# A nanobody against a bacterial BFN domain-containing protein

A lone phenylalanine lay on a strand at the binding site of the target, a bacterial BFN domain-containing protein, among aliphatic side chains and loops bearing aspartates.

Target sequence: MIRSILFTLLLAGAGWSIALAEEASSKSSEPVKIADVKVRLSDHGPVVLLQAEGKAIPIFVDLTVALSIQGALNHEKLSRPLTHDLMHTILESYGGTVTQTIITLKDGTYYGALTVAVRGDTKVFDSRSSDSIALAIHFNAPIIVSRELLDSAGRTVEAPKREDL

Starting nanobody: EVQLLESGGGEVQPGGSLRLSCAASGFTFSNSDMSWYRQAPGKQREWVSTISSDGRTLYAESVKGRFTISRDNAKNTLYLQMSSLRAEDTAVYYCAKPKGNLGDSPEPPELYWGQGTLVTVKP

Backbone model:
């Protein structure tokens, strides 16, 4: 009885500590949906900006995929499909959809965990973050980062100055 | 290994035209984005234009409408057609390509550079 009471108190105390740790861990790993995607051409090459909560995550990508993302953002219909346009068409023709992409940073490289559903079967594919972003835009699917990634890689977006015309 | 050799620079009058070439070797040219940069005396190197592996193009605002980037994948050659040249276009022009197959990165890519070709627009 005394051992059971002391063990219960330790569990209750450990439970509070565990609950606080779970809440903190849950917050840091909390999924954040990217609110806006922009493509910019910098002096150092093309940059994709993933924007959420007043921050932007810069991802340096090759020009071909940057232009593909910009084309998808602008809803451009080209006379001939580019790679991501073709992938979109192929997936749709088999009843497939992109349901999300999760963007992560590992060893200095951004990755996309692309979730694809085809006739109720769901699989996650490893991809370049840029390819998965392009496809997510085509399917109007959420682009997701952890709160930890947004906090560590996100840079504060300055208020826009007056737009040039 | 990777080699980029620019040619076609020279002296020209304001309003004149020049065509720069960049002979490329040591990599699969048709799979690479290619760029032109320039460096005026006493200034930092600045981006001029890029052409993607599939032929799509981008230009710095200062040269848009006057310069045309192109590529011939059969000849492994990058071009810059410059027209309506101005004194401020005087610079050493460099051909450049990204190193390796870059993944998506939080940092700008490193580039391979050519040795440059001088363009002088006389006053």
């Amino acid at each position: 009885m005394i051992r059971s009471i002391l063990f219960t108190l330790l569990l209750a105390g450990a439970g509070w500590s565990i609950a606080l740790a779970e809440e903190a861990s849950s917050k840091s790993s909390e999924p954040v949906k990217i609110a806006d995607v922009k493509v910019r051409l910098s002096d150092h090459g093309p940059v994709v900006l993933l924007q959420a909560e007043g921050k932007a995550i810069p991802i340096f990508v090759d020009l071909t995929v940057a232009l593909s993302i910009q084309g998808a953002l602008n809803h451009e219909k080209l006379s001939r499909p580019l790679t991501h346009d073709l992938m979109h068409t192929i997936l749709e023709s088999y009843g497939g959809t992109v349901t999300q992409t999760i963007i992560t940073l590992k060893d200095g490289t951004y990755y996309g965990a692309l979730t694809v559903a085809v006739r109720g079967d769901t699989k996650v594919f490893d991809s370049r973050s840029s390819d998965s972003i392009a496809l997510a835009i085509h399917f109007n699917a959420p682009i997701i980062v952890s709160r930890e990634l947004l906090d560590s890689a996100g840079r504060t977006v300055e208020a826009p100055k007056r737009e040039d015309l | 290994e990777v080699q980029l050799l620019e040619s076609g620079g020279g002296e020209v009058q304001p309003g004149g035209s020049l065509r720069l070439s960049c002979a490329a070797s040591g990599f699969t040219f048709s799979n690479s984005d290619m760029s032109w940069y320039r460096q005026a005396p006493g200034k930092q190197r600045e981006w001029v234009s890029t052409i993607s592996s599939d032929g799509r193009t981008l230009y710095a605002e200062s040269v848009k409408g006057r310069f045309t980037i192109s590529r011939d994948n059969a000849k492994n050659t990058l071009y810059l057609q410059m027209s309506s040249l101005r004194a401020e276009d005087t610079a050493v022009y460099y051909c450049a390509k990204p190193k390796g197959n870059l993944g998506d990165s939080p940092e700008p890519p490193e580039l391979y550079w050519g040795q440059g070709t001088l363009v002088t627009v006389k006053p």

All structures, and every verdict on whether a swap helped, harmed or spared binding, were computed rather than measured. Numbering ran sequentially along each chain, without an antibody scheme.

At the outset, the binder's CDR3 lay against target Phe60. Binder Asp104 packed against target Ile59, Val61 and Ser130 and hydrogen-bonded to Tyr110, Ser129 and Ser130, while CDR2 covered the target helix carrying Leu63, Thr64 and Leu67. Each mutant was made from, and compared with, the best design so far, termed the parent.

## Gly33, Tyr53 and Asn58

The model suggested that glycine in place of Asp33, tyrosine in place of Ser53 and asparagine in place of Leu58 lowered affinity. In the parent, Asp33 of CDR1 had hydrogen-bonded to the backbone of target Leu63, and Leu58 of CDR2 had rested against target Leu41 and Leu63. Polar asparagine perhaps suited those leucines poorly, but the mutant could not be placed reliably and was dropped.

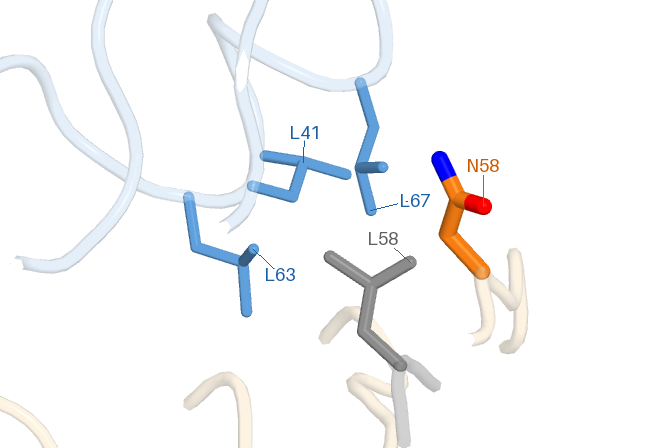
Asparagine (new, orange) in place of Leu58 (old, gray), with target Leu41, Leu63 and Leu67 (blue). Each close-up shows one of several predicted models, with close polar atoms joined by dashes; a bond that most other predictions lack is treated as absent in the text.

## Thr104, Leu106 and Leu108

With threonine in place of Asp104 and leucines in place of Pro106 and Pro108, predicted engagement faded sharply. No dependable pose emerged. The swaps removed the carboxylate facing target Ser129 and Ser130, along with two prolines that probably stiffened CDR3 against target Tyr110 and Phe60. The parent was retained.

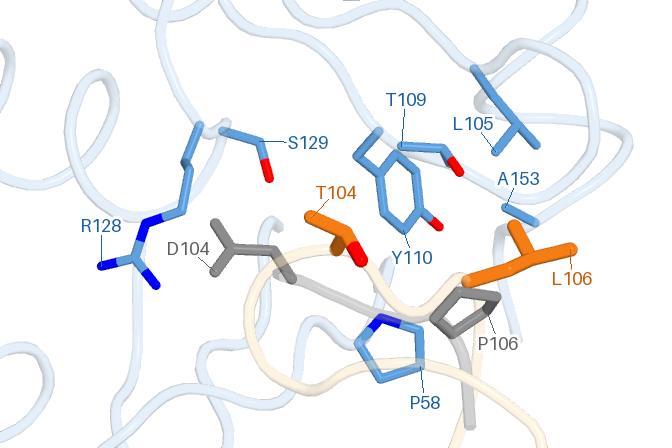
Threonine and leucine in place of Asp104 and Pro106, with target Leu105, Tyr110 and Ser129.

## Arg53, Leu101 and Val107

The mutant with arginine in place of Ser53, leucine in place of Asn101 and valine in place of Glu107 was predicted to gain affinity. Where serine had grazed target Thr64, Arg53 formed a salt bridge with target Asp62. Leu101 added hydrophobic contact between CDR3 and target Val61, while position 107 still only skimmed target Phe60. All three swaps entered the new parent, their individual contributions unresolved.

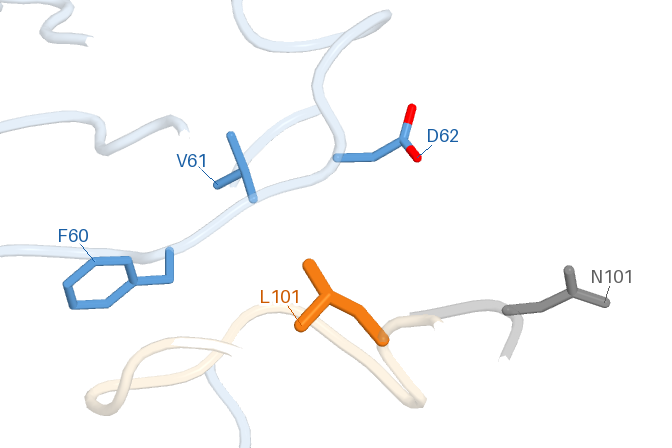
Leucine in place of Asn101, with the old binder overlaid on the new pose beside target Phe60, Val61 and Asp62.

## Phe104

Once phenylalanine stood in place of Asp104, the modelled interaction was undermined. The backbone bond to target Tyr110 survived, but the ring lay against target Thr109 and Arg128, and the hydrogen bonds to both target serines disappeared. Aromatic packing apparently could not replace that polar network, and aspartate was kept.

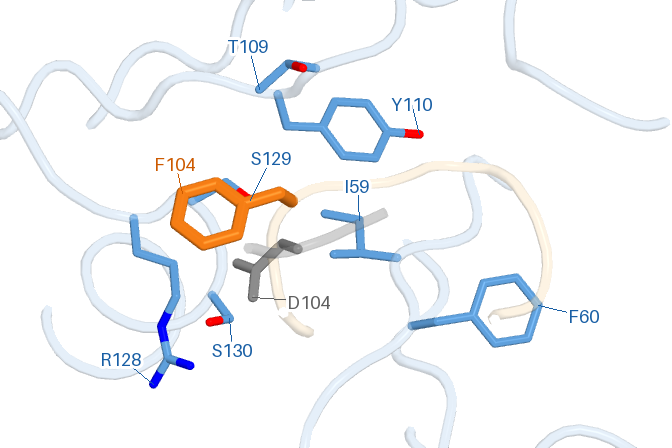
Phenylalanine in place of Asp104, with target Thr109, Arg128, Ser129 and Ser130.

## Tyr53 and Gln109

Tyrosine in place of Arg53, with glutamine in place of Pro109, was expected to weaken binding. The salt bridge to target Asp62 vanished, and whereas proline had packed against target Phe60, glutamine merely brushed target His44. Either loss might have mattered, and neither swap was kept.

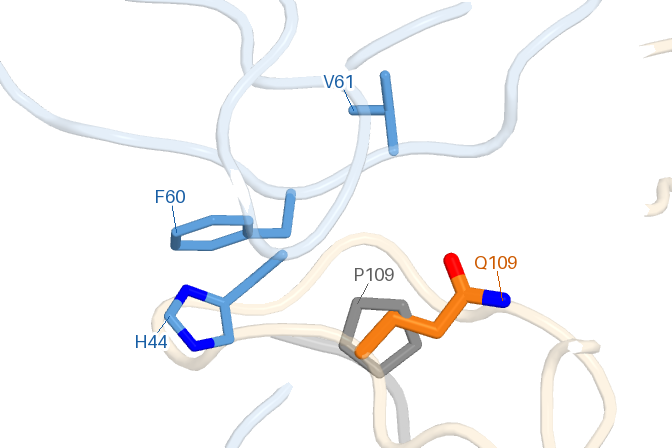
Glutamine in place of Pro109, with target His44, Phe60 and Val61.

## Ile101 and Ala105

The model suggested that isoleucine in place of Leu101 and alanine in place of Ser105 left affinity lower than before. Isoleucine, which branches nearer the backbone, lost the contact with target Val61. Alanine preserved the main-chain hydrogen bond to target Phe60, though it lacked a hydroxyl that may have supported the loop. The parent stood.

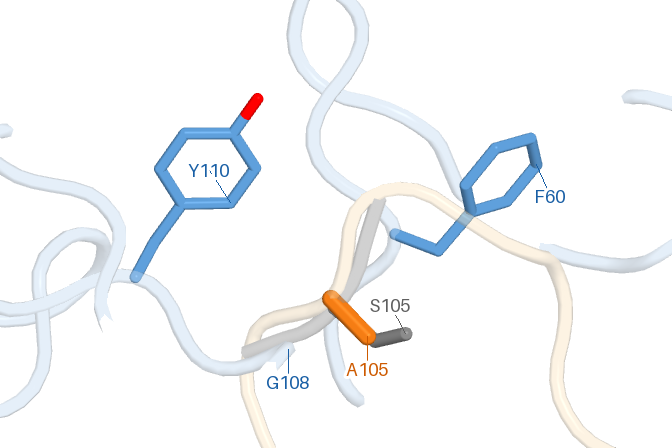
Alanine in place of Ser105, with target Phe60, Gly108 and Tyr110.

## Ile52, Tyr56 and Thr105

With isoleucine in place of Ser52, tyrosine in place of Arg56 and threonine in place of Ser105, computed engagement faded. In CDR2, Ile52 gained packing against target Leu63 and Tyr56 maintained that against target Leu67, while Thr105 kept the backbone bond to target Phe60. Apart from binder Leu58 leaving the target's terminal Leu165, the contacts offered little explanation. The swaps were discarded.

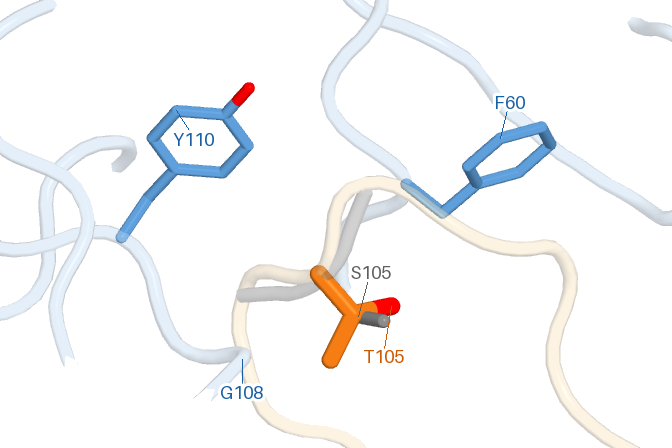
Threonine in place of Ser105, with target Phe60, Gly108 and Tyr110.

## Pro53 and Asn101

The mutant with proline in place of Arg53 and asparagine in place of Leu101 was predicted to keep roughly its affinity. It lost both the bridge to target Asp62 and the packing against target Val61, so neither seemed indispensable in this background. Binder Asp33 regained a hydrogen bond to target Leu63 and binder Thr50 packed there again, possibly compensating. The parent remained unchanged.

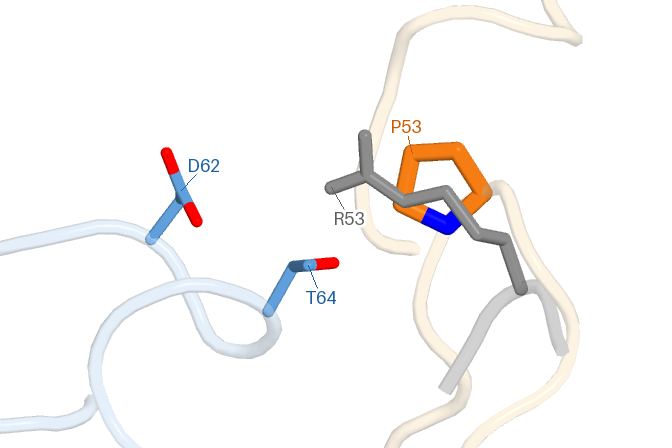
Proline in place of Arg53, with target Asp62 and Thr64.

## Asp31 and Arg106

Once aspartate was put in place of Asn31 and arginine in place of Pro106, the modelled interaction was essentially preserved. Position 31 in CDR1 made no lasting contact either way. Like proline, Arg106 lay against target Leu105, Gly108 and Tyr110, and it added a backbone hydrogen bond to Gly108, plausibly through the amide hydrogen that proline lacks. Neither swap was carried forward.

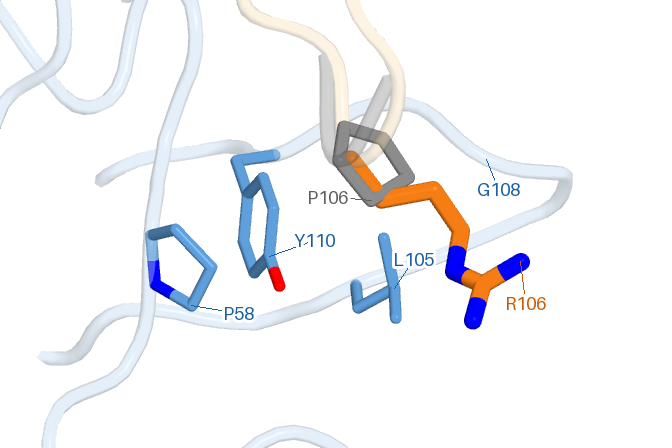
Arginine in place of Pro106, with target Leu105, Gly108 and Tyr110.

## Phe111

Phenylalanine in place of Leu111 was expected to strengthen binding. Leucine at this CDR3 position had made no consistent contact, whereas the larger ring reached target His44. Framework residues Tyr37 and Trp47 also gained contacts with target Asp43, suggesting that the binder sat better against that whole loop. This mutant became the parent.

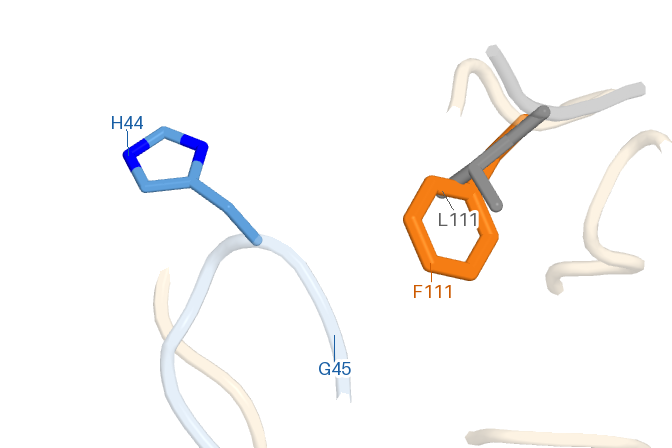
Phenylalanine in place of Leu111, with target His44 and Gly45.

## Asn33, Leu53 and Glu107

The model suggested that asparagine in place of Asp33, leucine in place of Arg53 and glutamate in place of Val107 left affinity far lower. Asn33 relieved a like-charge pairing with target Asp62, but the salt bridge went, as did the hydrogen bond from binder Tyr37 to target Asp43 and the packing of Phe111 against target His44. Losing a cation near an acidic surface may have contributed. The swaps were dropped.

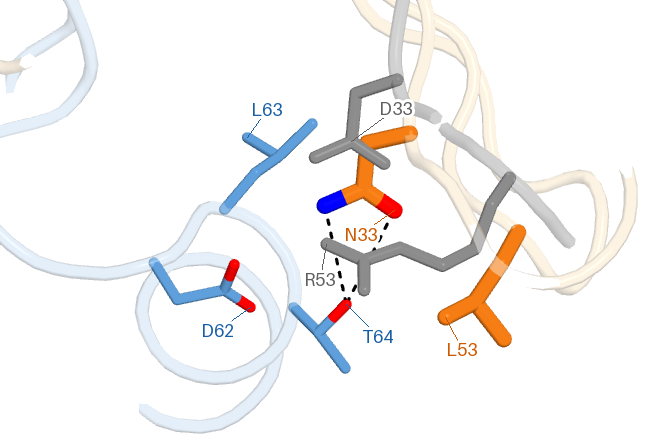
Asparagine and leucine in place of Asp33 and Arg53, with target Asp62, Leu63 and Thr64.

## Gly109

With glycine in place of Pro109, predicted engagement faded. Packing against target Phe60 was lost, and binder Phe111 parted from target His44. This isolated swap implied that proline supplied a nonpolar surface, loop rigidity or both, and proline was retained.

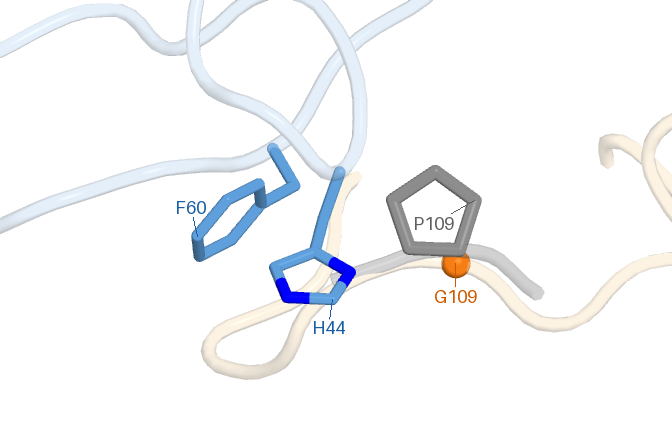
Glycine in place of Pro109, with target His44 and Phe60.

## Thr102 and Asp106

The mutant with threonine in place of Leu102 and aspartate in place of Pro106 was predicted to gain affinity. Position 102 in CDR3 had no stable target contact before or after. Asp106 kept proline's packing against target Leu105 and Tyr110, adding packing and a backbone hydrogen bond at target Gly108, although Phe111 left target His44. Because the Arg106 mutant had made the same bond without benefit, the contacts did not fully explain the gain. Both swaps passed into the parent.

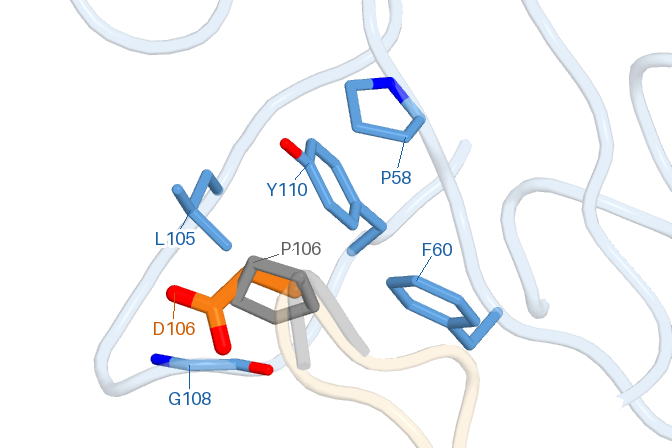
Aspartate in place of Pro106, with target Leu105, Gly108 and Tyr110.

## Tyr103 and Gly104

Once tyrosine stood in place of Gly103 and glycine in place of Asp104, the modelled interaction was severely undermined. The mutant found no trustworthy pose and was set aside. Glycine could not reproduce aspartate's side-chain bonds to the target serines, and tyrosine may have crowded a CDR3 position that had only skimmed target Phe60.

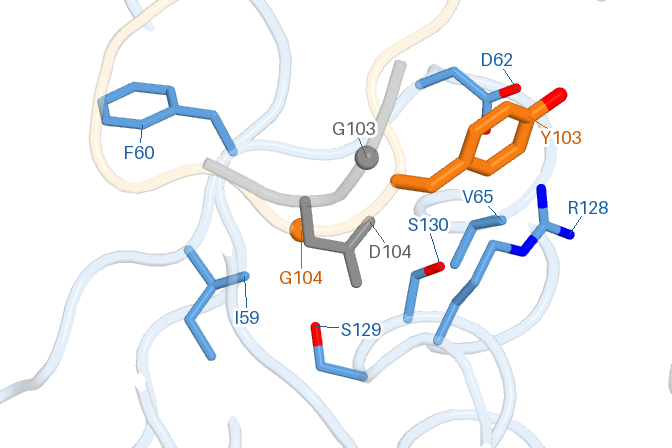
Tyrosine and glycine in place of Gly103 and Asp104, with target Phe60, Ser129 and Ser130.

## Pro53, Asn101 and Pro106

Proline in place of Arg53, asparagine in place of Leu101 and proline in place of Asp106 were expected to weaken binding greatly. The binder lost its bridge to target Asp62, its packing against target Val61 and backbone bonds to target Gly108 and Asp43. New CDR2 contacts with target Leu63 and Leu82 apparently fell short of compensating. The first two swaps had been tolerated earlier, so the cost may have come from position 106 or the altered background. The parent was kept.

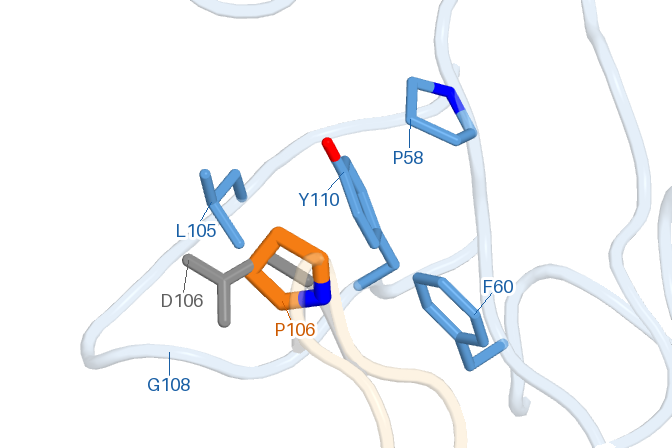
Proline in place of Asp106, with target Leu105, Gly108 and Tyr110.

## What the target asked of a binder

The best design carried Arg53, Leu101, Thr102, Asp106, Val107 and Phe111. It was predicted to bind far better than the starting nanobody, with moderate confidence in its interface.

Final sequence: EVQLLESGGGEVQPGGSLRLSCAASGFTFSNSDMSWYRQAPGKQREWVSTISRDGRTLYAESVKGRFTISRDNAKNTLYLQMSSLRAEDTAVYYCAKPKGLTGDSDVPPEFYWGQGTLVTVKP

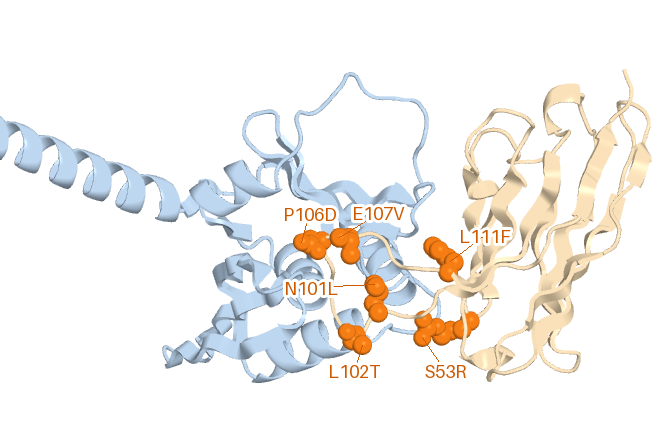
The final complex, with the target pale blue, the binder pale orange and side chains changed from the start as orange spheres.

The predictions favored an interface carried by CDR3, with aspartate at binder position 104 accepting hydrogen bonds from target Ser129 and Ser130. Around target Phe60, they favored keeping binder Ser105 and Pro109, with Pro108 alongside, though that residue was never varied alone. An aromatic ring helped at binder position 111, even though its contact with target His44 did not persist.

Other preferences rested on combined swaps: a cation at binder position 53 facing target Asp62, leucine at 101 against target Val61, and aspartate at 106 beside target Gly108, accompanied by Thr102. Binder Tyr37, Trp47 and Leu58 completed the interface with aromatic and aliphatic contacts to target Asp43, Leu41 and Leu67. The predictions disfavored every mutant that replaced binder Asp104, Ser105 or Pro109, as well as both that removed Asp33, despite its like-charge pairing with target Asp62.